Interviewer: A tyrosine with another tyrosine one helical turn away marks this site, on a largely helical surface rich in leucine and methionine. The target is a clathrin/coatomer adaptor adaptin-like N-terminal domain-containing protein, possibly just one domain of it.

The target sequence is: MQTDNVELKKLVYLYLMNYAKSQPDLAIMAVNTFVKDCEDTNPLIRALAVRTMGCIRVEKITEYLCEPLRKCMKDEDPYVRKTAAVCVAKLHDMNPKLVEEQGISWFG

The starting design, an 85-residue minibinder, is: SEEEKEKLKEALKDMHRPINFLFRTLDEMLKNGENREKVERLKARAEKVQEAMNELMSKDLDEISEEDVDELMRKQVQILLELIQ

In silico complex, binder last:
Amino acid sequence: MQTDNVELKKLVYLYLMNYAKSQPDLAIMAVNTFVKDCEDTNPLIRALAVRTMGCIRVEKITEYLCEPLRKCMKDEDPYVRKTAAVCVAKLHDMNPKLVEEQGISWFG
Amino acid sequence: SEEEKEKLKEALKDMHRPINFLFRTLDEMLKNGENREKVERLKARAEKVQEAMNELMSKDLDEISEEDVDELMRKQVQILLELIQ
Repeated sequence: MQTDNVELKKLVYLYLMNYAKSQPDLAIMAVNTFVKDCEDTNPLIRALAVRTMGCIRVEKITEYLCEPLRKCMKDEDPYVRKTAAVCVAKLHDMNPKLVEEQGISWFG
Repeated sequence: SEEEKEKLKEALKDMHRPINFLFRTLDEMLKNGENREKVERLKARAEKVQEAMNELMSKDLDEISEEDVDELMRKQVQILLELIQ
């Protein structure tokens, strides 16, 4: 499967943003996709993935997202970096201890 | 409970947009000759999800359980995720 359809990814991510809080299994199913998309060559895809992770705010997957977020905080694209910072702030509001334990003080 | 029924109805309506996009994408992939066997399997699964959605939409909201809608959402998302990798 070699289709890189940005519109399809936007649709899937929008769907997750609307329903993953009430169905945490949906977020768990998407973890690998988030991790892969944070390394996509297209900065719009990287930013989309990071934004989605911050909007879902599902505690069960937060620990798996910390490493991708750490990478995106140092991303070459300034929009991706800004988006990652907002996402980290949102996840910190949800679970401060977990975010701090994962060493997300790299911002400073 | 009327709030829960309204959420169920809204969720069923929201499932239509992704399923329609999925069919369009799969049909385009078949035209381009991409991995015909995998795409046909995904299309068959998507058709079953659509049929189940239509059956739920034909019922009174009192007859629809949250578990039924949740299961269809999971099947739909699984297909979508397999399609994008």

How does it sit?

Designer: Its first and third helices flank that tyrosine, the target's Y15. All structures and outcomes here are computed by a structure prediction model, with nothing measured in a lab. Each mutant is compared with the baseline, the best design up to that point.

Interviewer: What does E34->I do, in a loop of the binder?

Designer: Predicted binding is unchanged. The glutamate has no consistent partner, while isoleucine rests against the target's M1. That methionine is at the chain's tip and probably mobile, so touching it may be worth little. The baseline keeps E34.

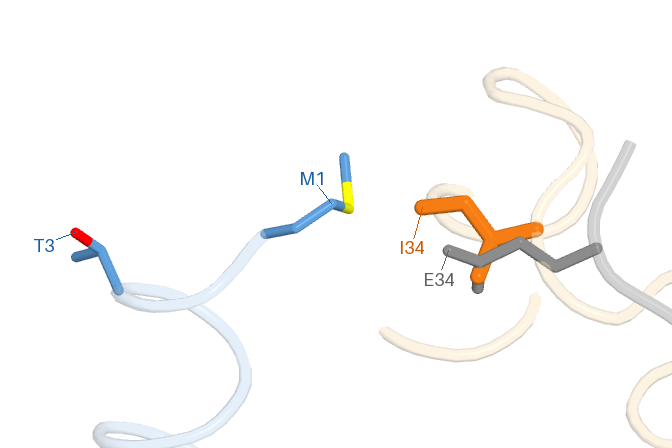
The binder's E34->I swap near target M1 and T3, with the old side chain gray, the new one orange and target residues blue. Dashes in these pictures mark polar contacts in a single prediction; the text goes by what most predictions agree on, which may be fewer bonds.

Interviewer: And V77->R, on the third helix?

Designer: Predicted binding is far weaker. Valine lies against the target's Y15, L26 and M29, whereas the arginine mutant cannot be placed reliably. A charge is likely costly in such greasy surroundings, and the swap is dropped.

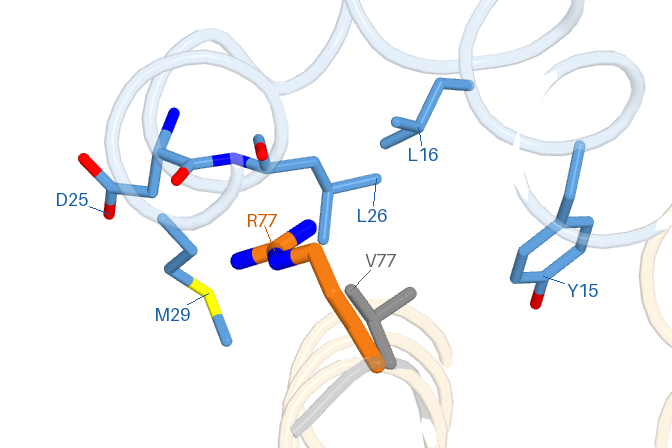
V77->R, overlaid on the earlier design's pose, with target Y15, L16, L26 and M29.

Interviewer: One turn along, what about L81->K?

Designer: It greatly reduces predicted binding. Leucine covers the target's M29, A30 and T33, and with lysine the model finds no trustworthy arrangement. I infer that this mostly nonpolar patch cannot compensate a charged group for the water it gives up. L81 stays.

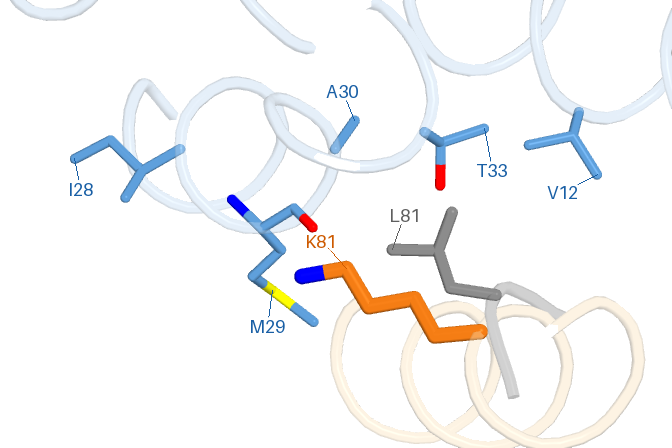
L81->K, superposed on the earlier pose, beside target M29, A30 and T33.

Interviewer: Suppose it is L81->I instead?

Designer: Predicted binding is weaker, though the drop is smaller than with lysine. The pose is again uncertain, so I cannot say what replaces leucine's contacts. Isoleucine is similarly hydrophobic but branches next to the backbone, which suggests that shape matters here too. We keep leucine.

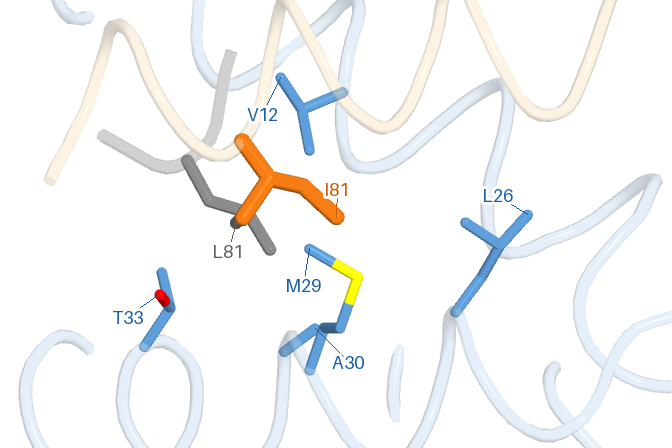
L81->I among target V12, M29, A30 and T33.

Interviewer: On the binder's first helix, how does M15->Y fare?

Designer: Predicted binding is reduced. The methionine only grazes the target's Y15, and the mutant has no dependable pose. A rigid ring may fit less easily than a flexible chain, but so faint a contact explains little. The swap is not kept.

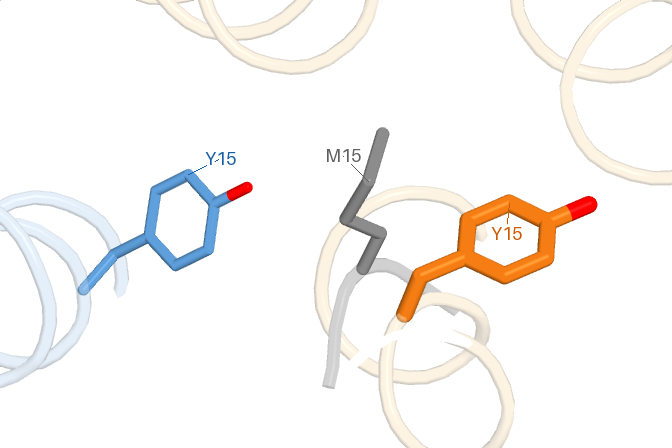
The binder's M15->Y, placed on the earlier pose, next to target Y15.

Interviewer: What happens with F21->N?

Designer: Predicted binding holds level. Phenylalanine lies across the target's E7, L8 and L11, while asparagine retains only L11. The ring apparently contributes less than its spread suggests, and the baseline stands.

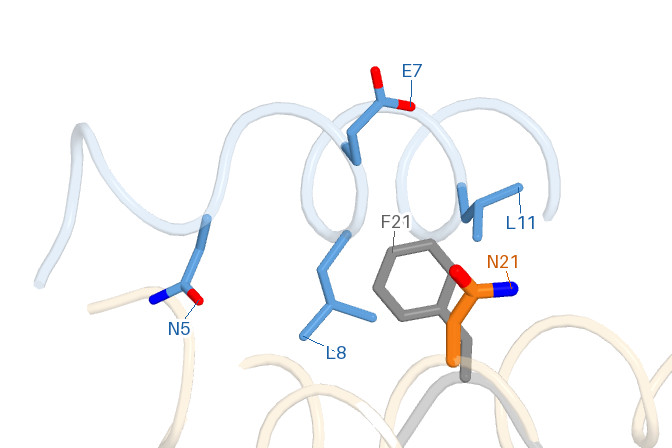
F21->N facing target E7, L8 and L11.

Interviewer: And F21->D?

Designer: Again, predicted binding is essentially unchanged. Aspartate gives up the ring's contacts and instead touches and hydrogen-bonds to the target's Y15. The binder's Q76 moves its hydrogen bond from Y15 to Y19, the binder's D14 loses Y19, and its E34 meets the target's T3. These gains and losses may cancel. Position 21 seems tolerant, and F21 remains.

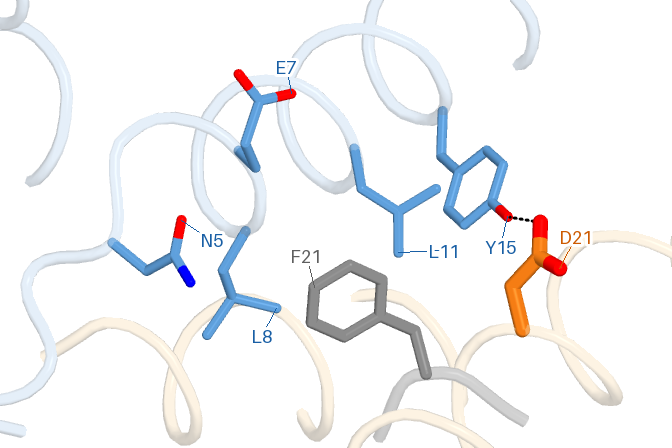
F21->D with target E7, L8, L11 and Y15.

Interviewer: Back on the third helix, what comes of Q78->W?

Designer: Weaker predicted binding. Glutamine leans on the target's M29, but the tryptophan mutant yields no convincing complex. Perhaps the large ring cannot be accommodated there, though without a reliable pose that is conjecture. Q78 is retained.

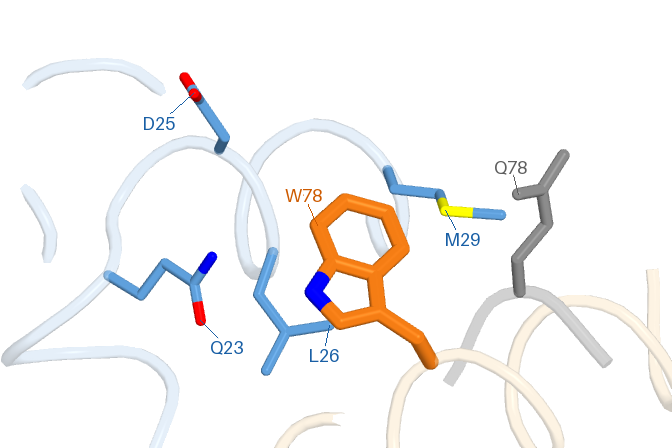
Q78->W near target L26 and M29.

Interviewer: How about V77->F?

Designer: Predicted binding is stronger. Phenylalanine keeps valine's contacts with the target's Y15, L26 and M29 and also reaches V12, L16 and A30. It appears to fill a hydrophobic pocket between target helices that valine leaves partly empty, and such a pocket would also explain the arginine result.

Nearby, the binder's M73 gains a backbone hydrogen bond with the target's Y15, and its E34 touches M1. The binder's D14, L80 and L81 lose their packing against Y19, V12 and T33, respectively. This mutant becomes the baseline.

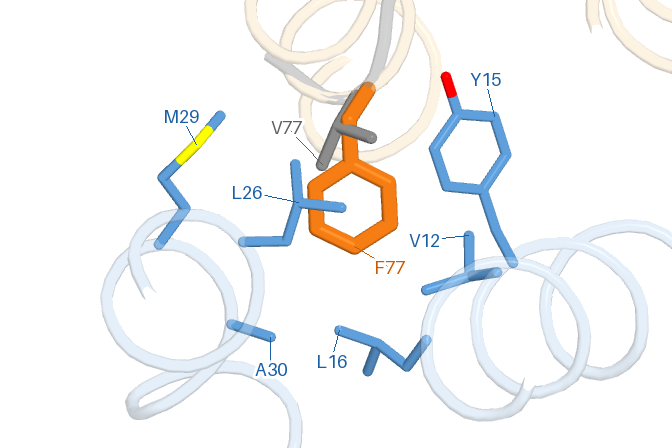
V77->F surrounded by target V12, Y15, L16, L26, M29 and A30.

Interviewer: With F77 in place, what does L83->I do?

Designer: It reduces predicted binding. Both side chains touch the target's L8, so the contacts don't account for the difference. Isoleucine's lower preference for helices is one possibility. Leucine stays.

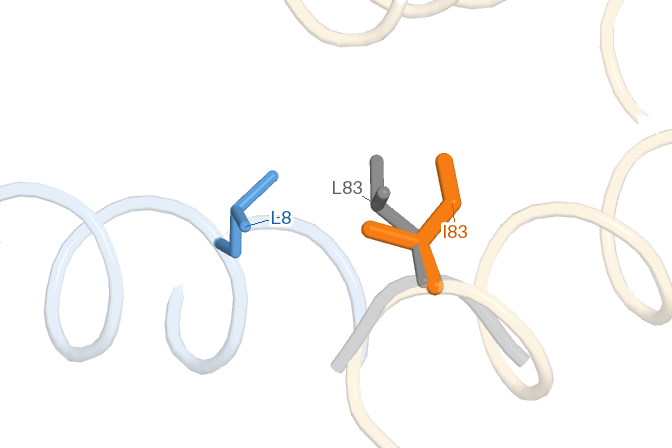
L83->I against target L8.

Interviewer: And the charge reversal E28->R?

Designer: Predicted binding barely moves. Glutamate sits near the like-charged D4 of the target, and arginine turns that into a salt bridge. Meanwhile the binder's E34 loses M1 and its I84 loses V12. Salt bridges exposed to water often add little, which may be the case here. The baseline keeps E28.

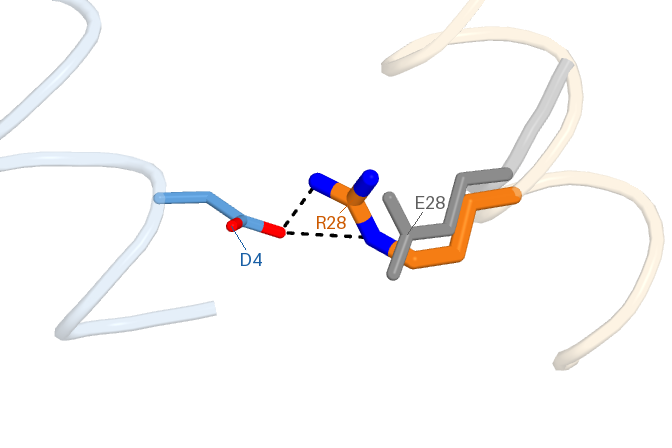
E28->R opposite target D4.

Interviewer: What is the effect of M73->S?

Designer: Predicted binding is weaker. Methionine lies against the target's Y19 and has that backbone hydrogen bond with Y15. Serine has neither, bonding to the target's Q23 instead. A small polar group probably cannot replace a long nonpolar chain beside an aromatic ring, so M73 remains.

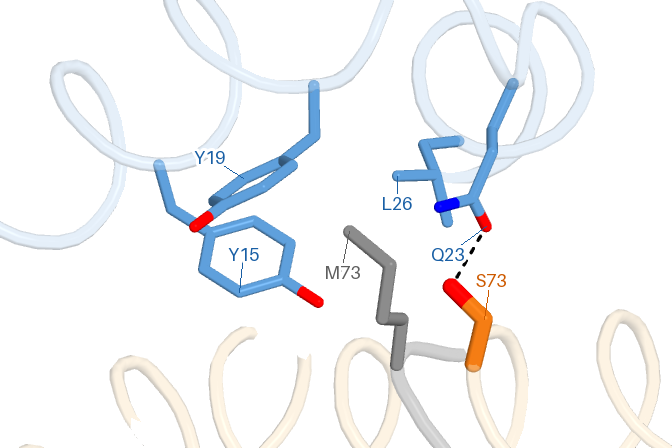
M73->S with target Y15, Y19 and Q23.

Interviewer: Near the binder's C-terminus, what about I84->V?

Designer: There is no real change in predicted binding. Isoleucine touches the target's L8, K9 and V12. Valine lets go of K9, and the binder's E34 slips off M1. Keeping the hydrophobic partners seems to be enough, but the swap is not adopted.

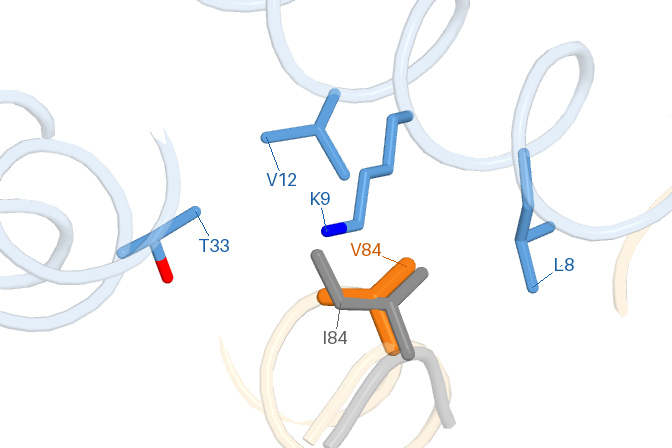
I84->V beside target L8, K9 and V12.

Interviewer: How does P18->A turn out, in the first helix?

Designer: Predicted binding is much stronger. Proline touches the target's Y15, and alanine touches both Y15 and L11. Proline cannot donate a backbone hydrogen bond and tends to bend a helix, so alanine plausibly lets this one settle more evenly on the target.

Consistent with that, the binder's A11 and D14 now lie against the target's Y19. The binder's E34 also gains a hydrogen bond to the backbone of T3, while its M73 loses the bond with Y15 and its I84 loses V12. A18 joins F77 in the baseline.

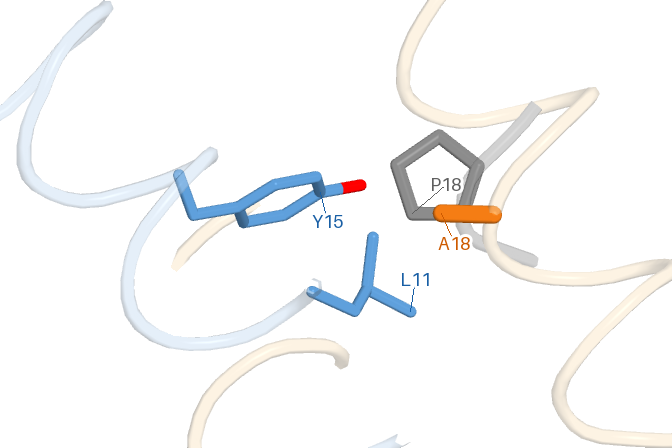
P18->A facing target L11 and Y15.

Interviewer: What does I84->W give?

Designer: A large fall in predicted binding. Isoleucine now touches the target's L8 and K9, and tryptophan touches L8 and V12. Further off, the binder's T25 loses L8, and its E34 loses hydrogen bonds to the target's backbone at Q2 and T3. Since the smaller valine was tolerated, I suspect the bulky ring pries this end of the interface apart. We stay with isoleucine.

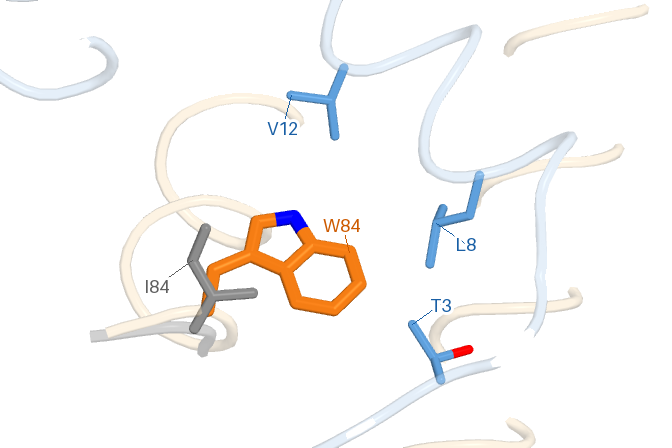
I84->W, with the old binder overlaid on the new pose, near target T3, L8 and V12.

Interviewer: F77->Y adds a hydroxyl. What follows?

Designer: Predicted binding is sharply reduced. Tyrosine keeps most of phenylalanine's partners and hydrogen-bonds to the backbone of the target's L26, but loses A30. The binder's I84 regains V12, while its E34 loses hydrogen bonds to Q2 and T3. The likely reading is that the pocket accommodates a polar tip poorly, even with a bonding partner available. F77 is kept.

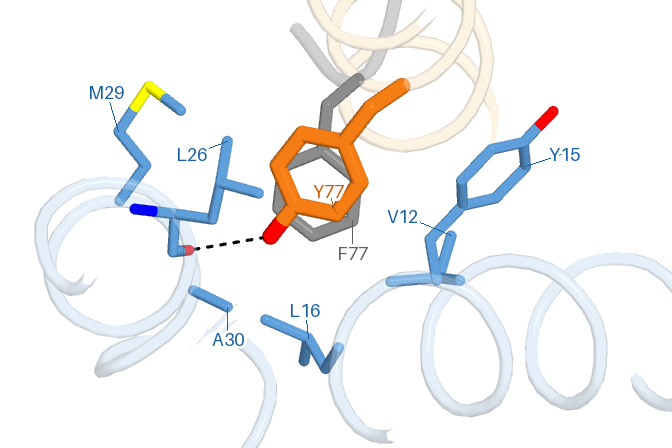
F77->Y among target V12, Y15, L16, L26, M29 and A30.

Interviewer: And the binder's D14->F?

Designer: Predicted binding is improved. Aspartate touches and hydrogen-bonds to the target's Y19. Phenylalanine gives up the bond but spreads over the target's L14, Y15 and Y19, while the binder's E34 loses its bond to the Q2 backbone. Covering those nonpolar surfaces seems worth more than the polar contacts. The swap enters the baseline.

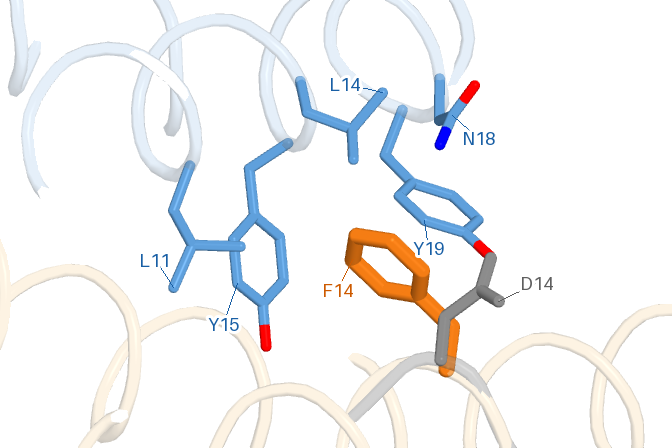
The binder's D14->F against target L14, Y15 and Y19.

Interviewer: Which design comes out best overall?

Designer: The one carrying V77->F, P18->A and D14->F. Its predicted binding is far stronger than the starting design's, and its interface is modelled with confidence.

Its sequence is: SEEEKEKLKEALKFMHRAINFLFRTLDEMLKNGENREKVERLKARAEKVQEAMNELMSKDLDEISEEDVDELMRKQFQILLELIQ

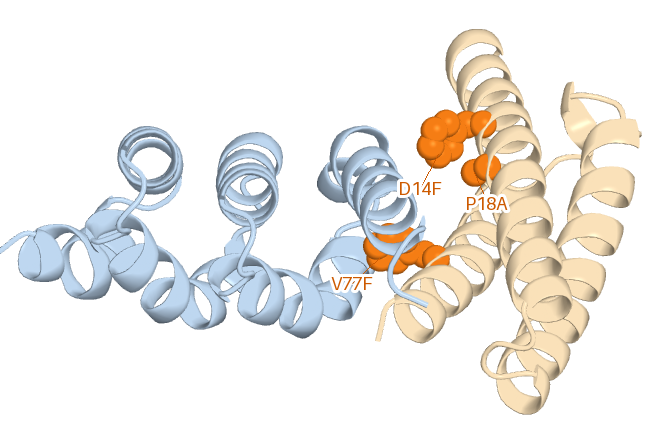
The whole final complex, with the target pale blue, the binder pale orange and the side chains that differ from the start as orange spheres.

Interviewer: So what does this target want from a binder?

Designer: The predictions favor nonpolar side chains fitted around the target's Y15. Binder position 77 does best with phenylalanine, in the pocket formed by V12, Y15, L16, L26, M29 and A30. On the first helix, they favor phenylalanine at 14, across the target's L14 and both tyrosines, and alanine at 18, against L11 and Y15.

In support, they favor the binder's methionine at 73, leucines at 81 and 83, and a modest aliphatic residue at 84. The swaps tried at binder positions 21, 28 and 34 make little difference, even with a new salt bridge.

They argue against proline at binder position 18, a positive charge at 77 or 81, a hydroxyl on the ring at 77, serine at 73, isoleucine at 81 or 83, and bulky rings at 15, 78 or 84. Aromatic bulk is predicted to help only where the target has room and a nonpolar surface to receive it.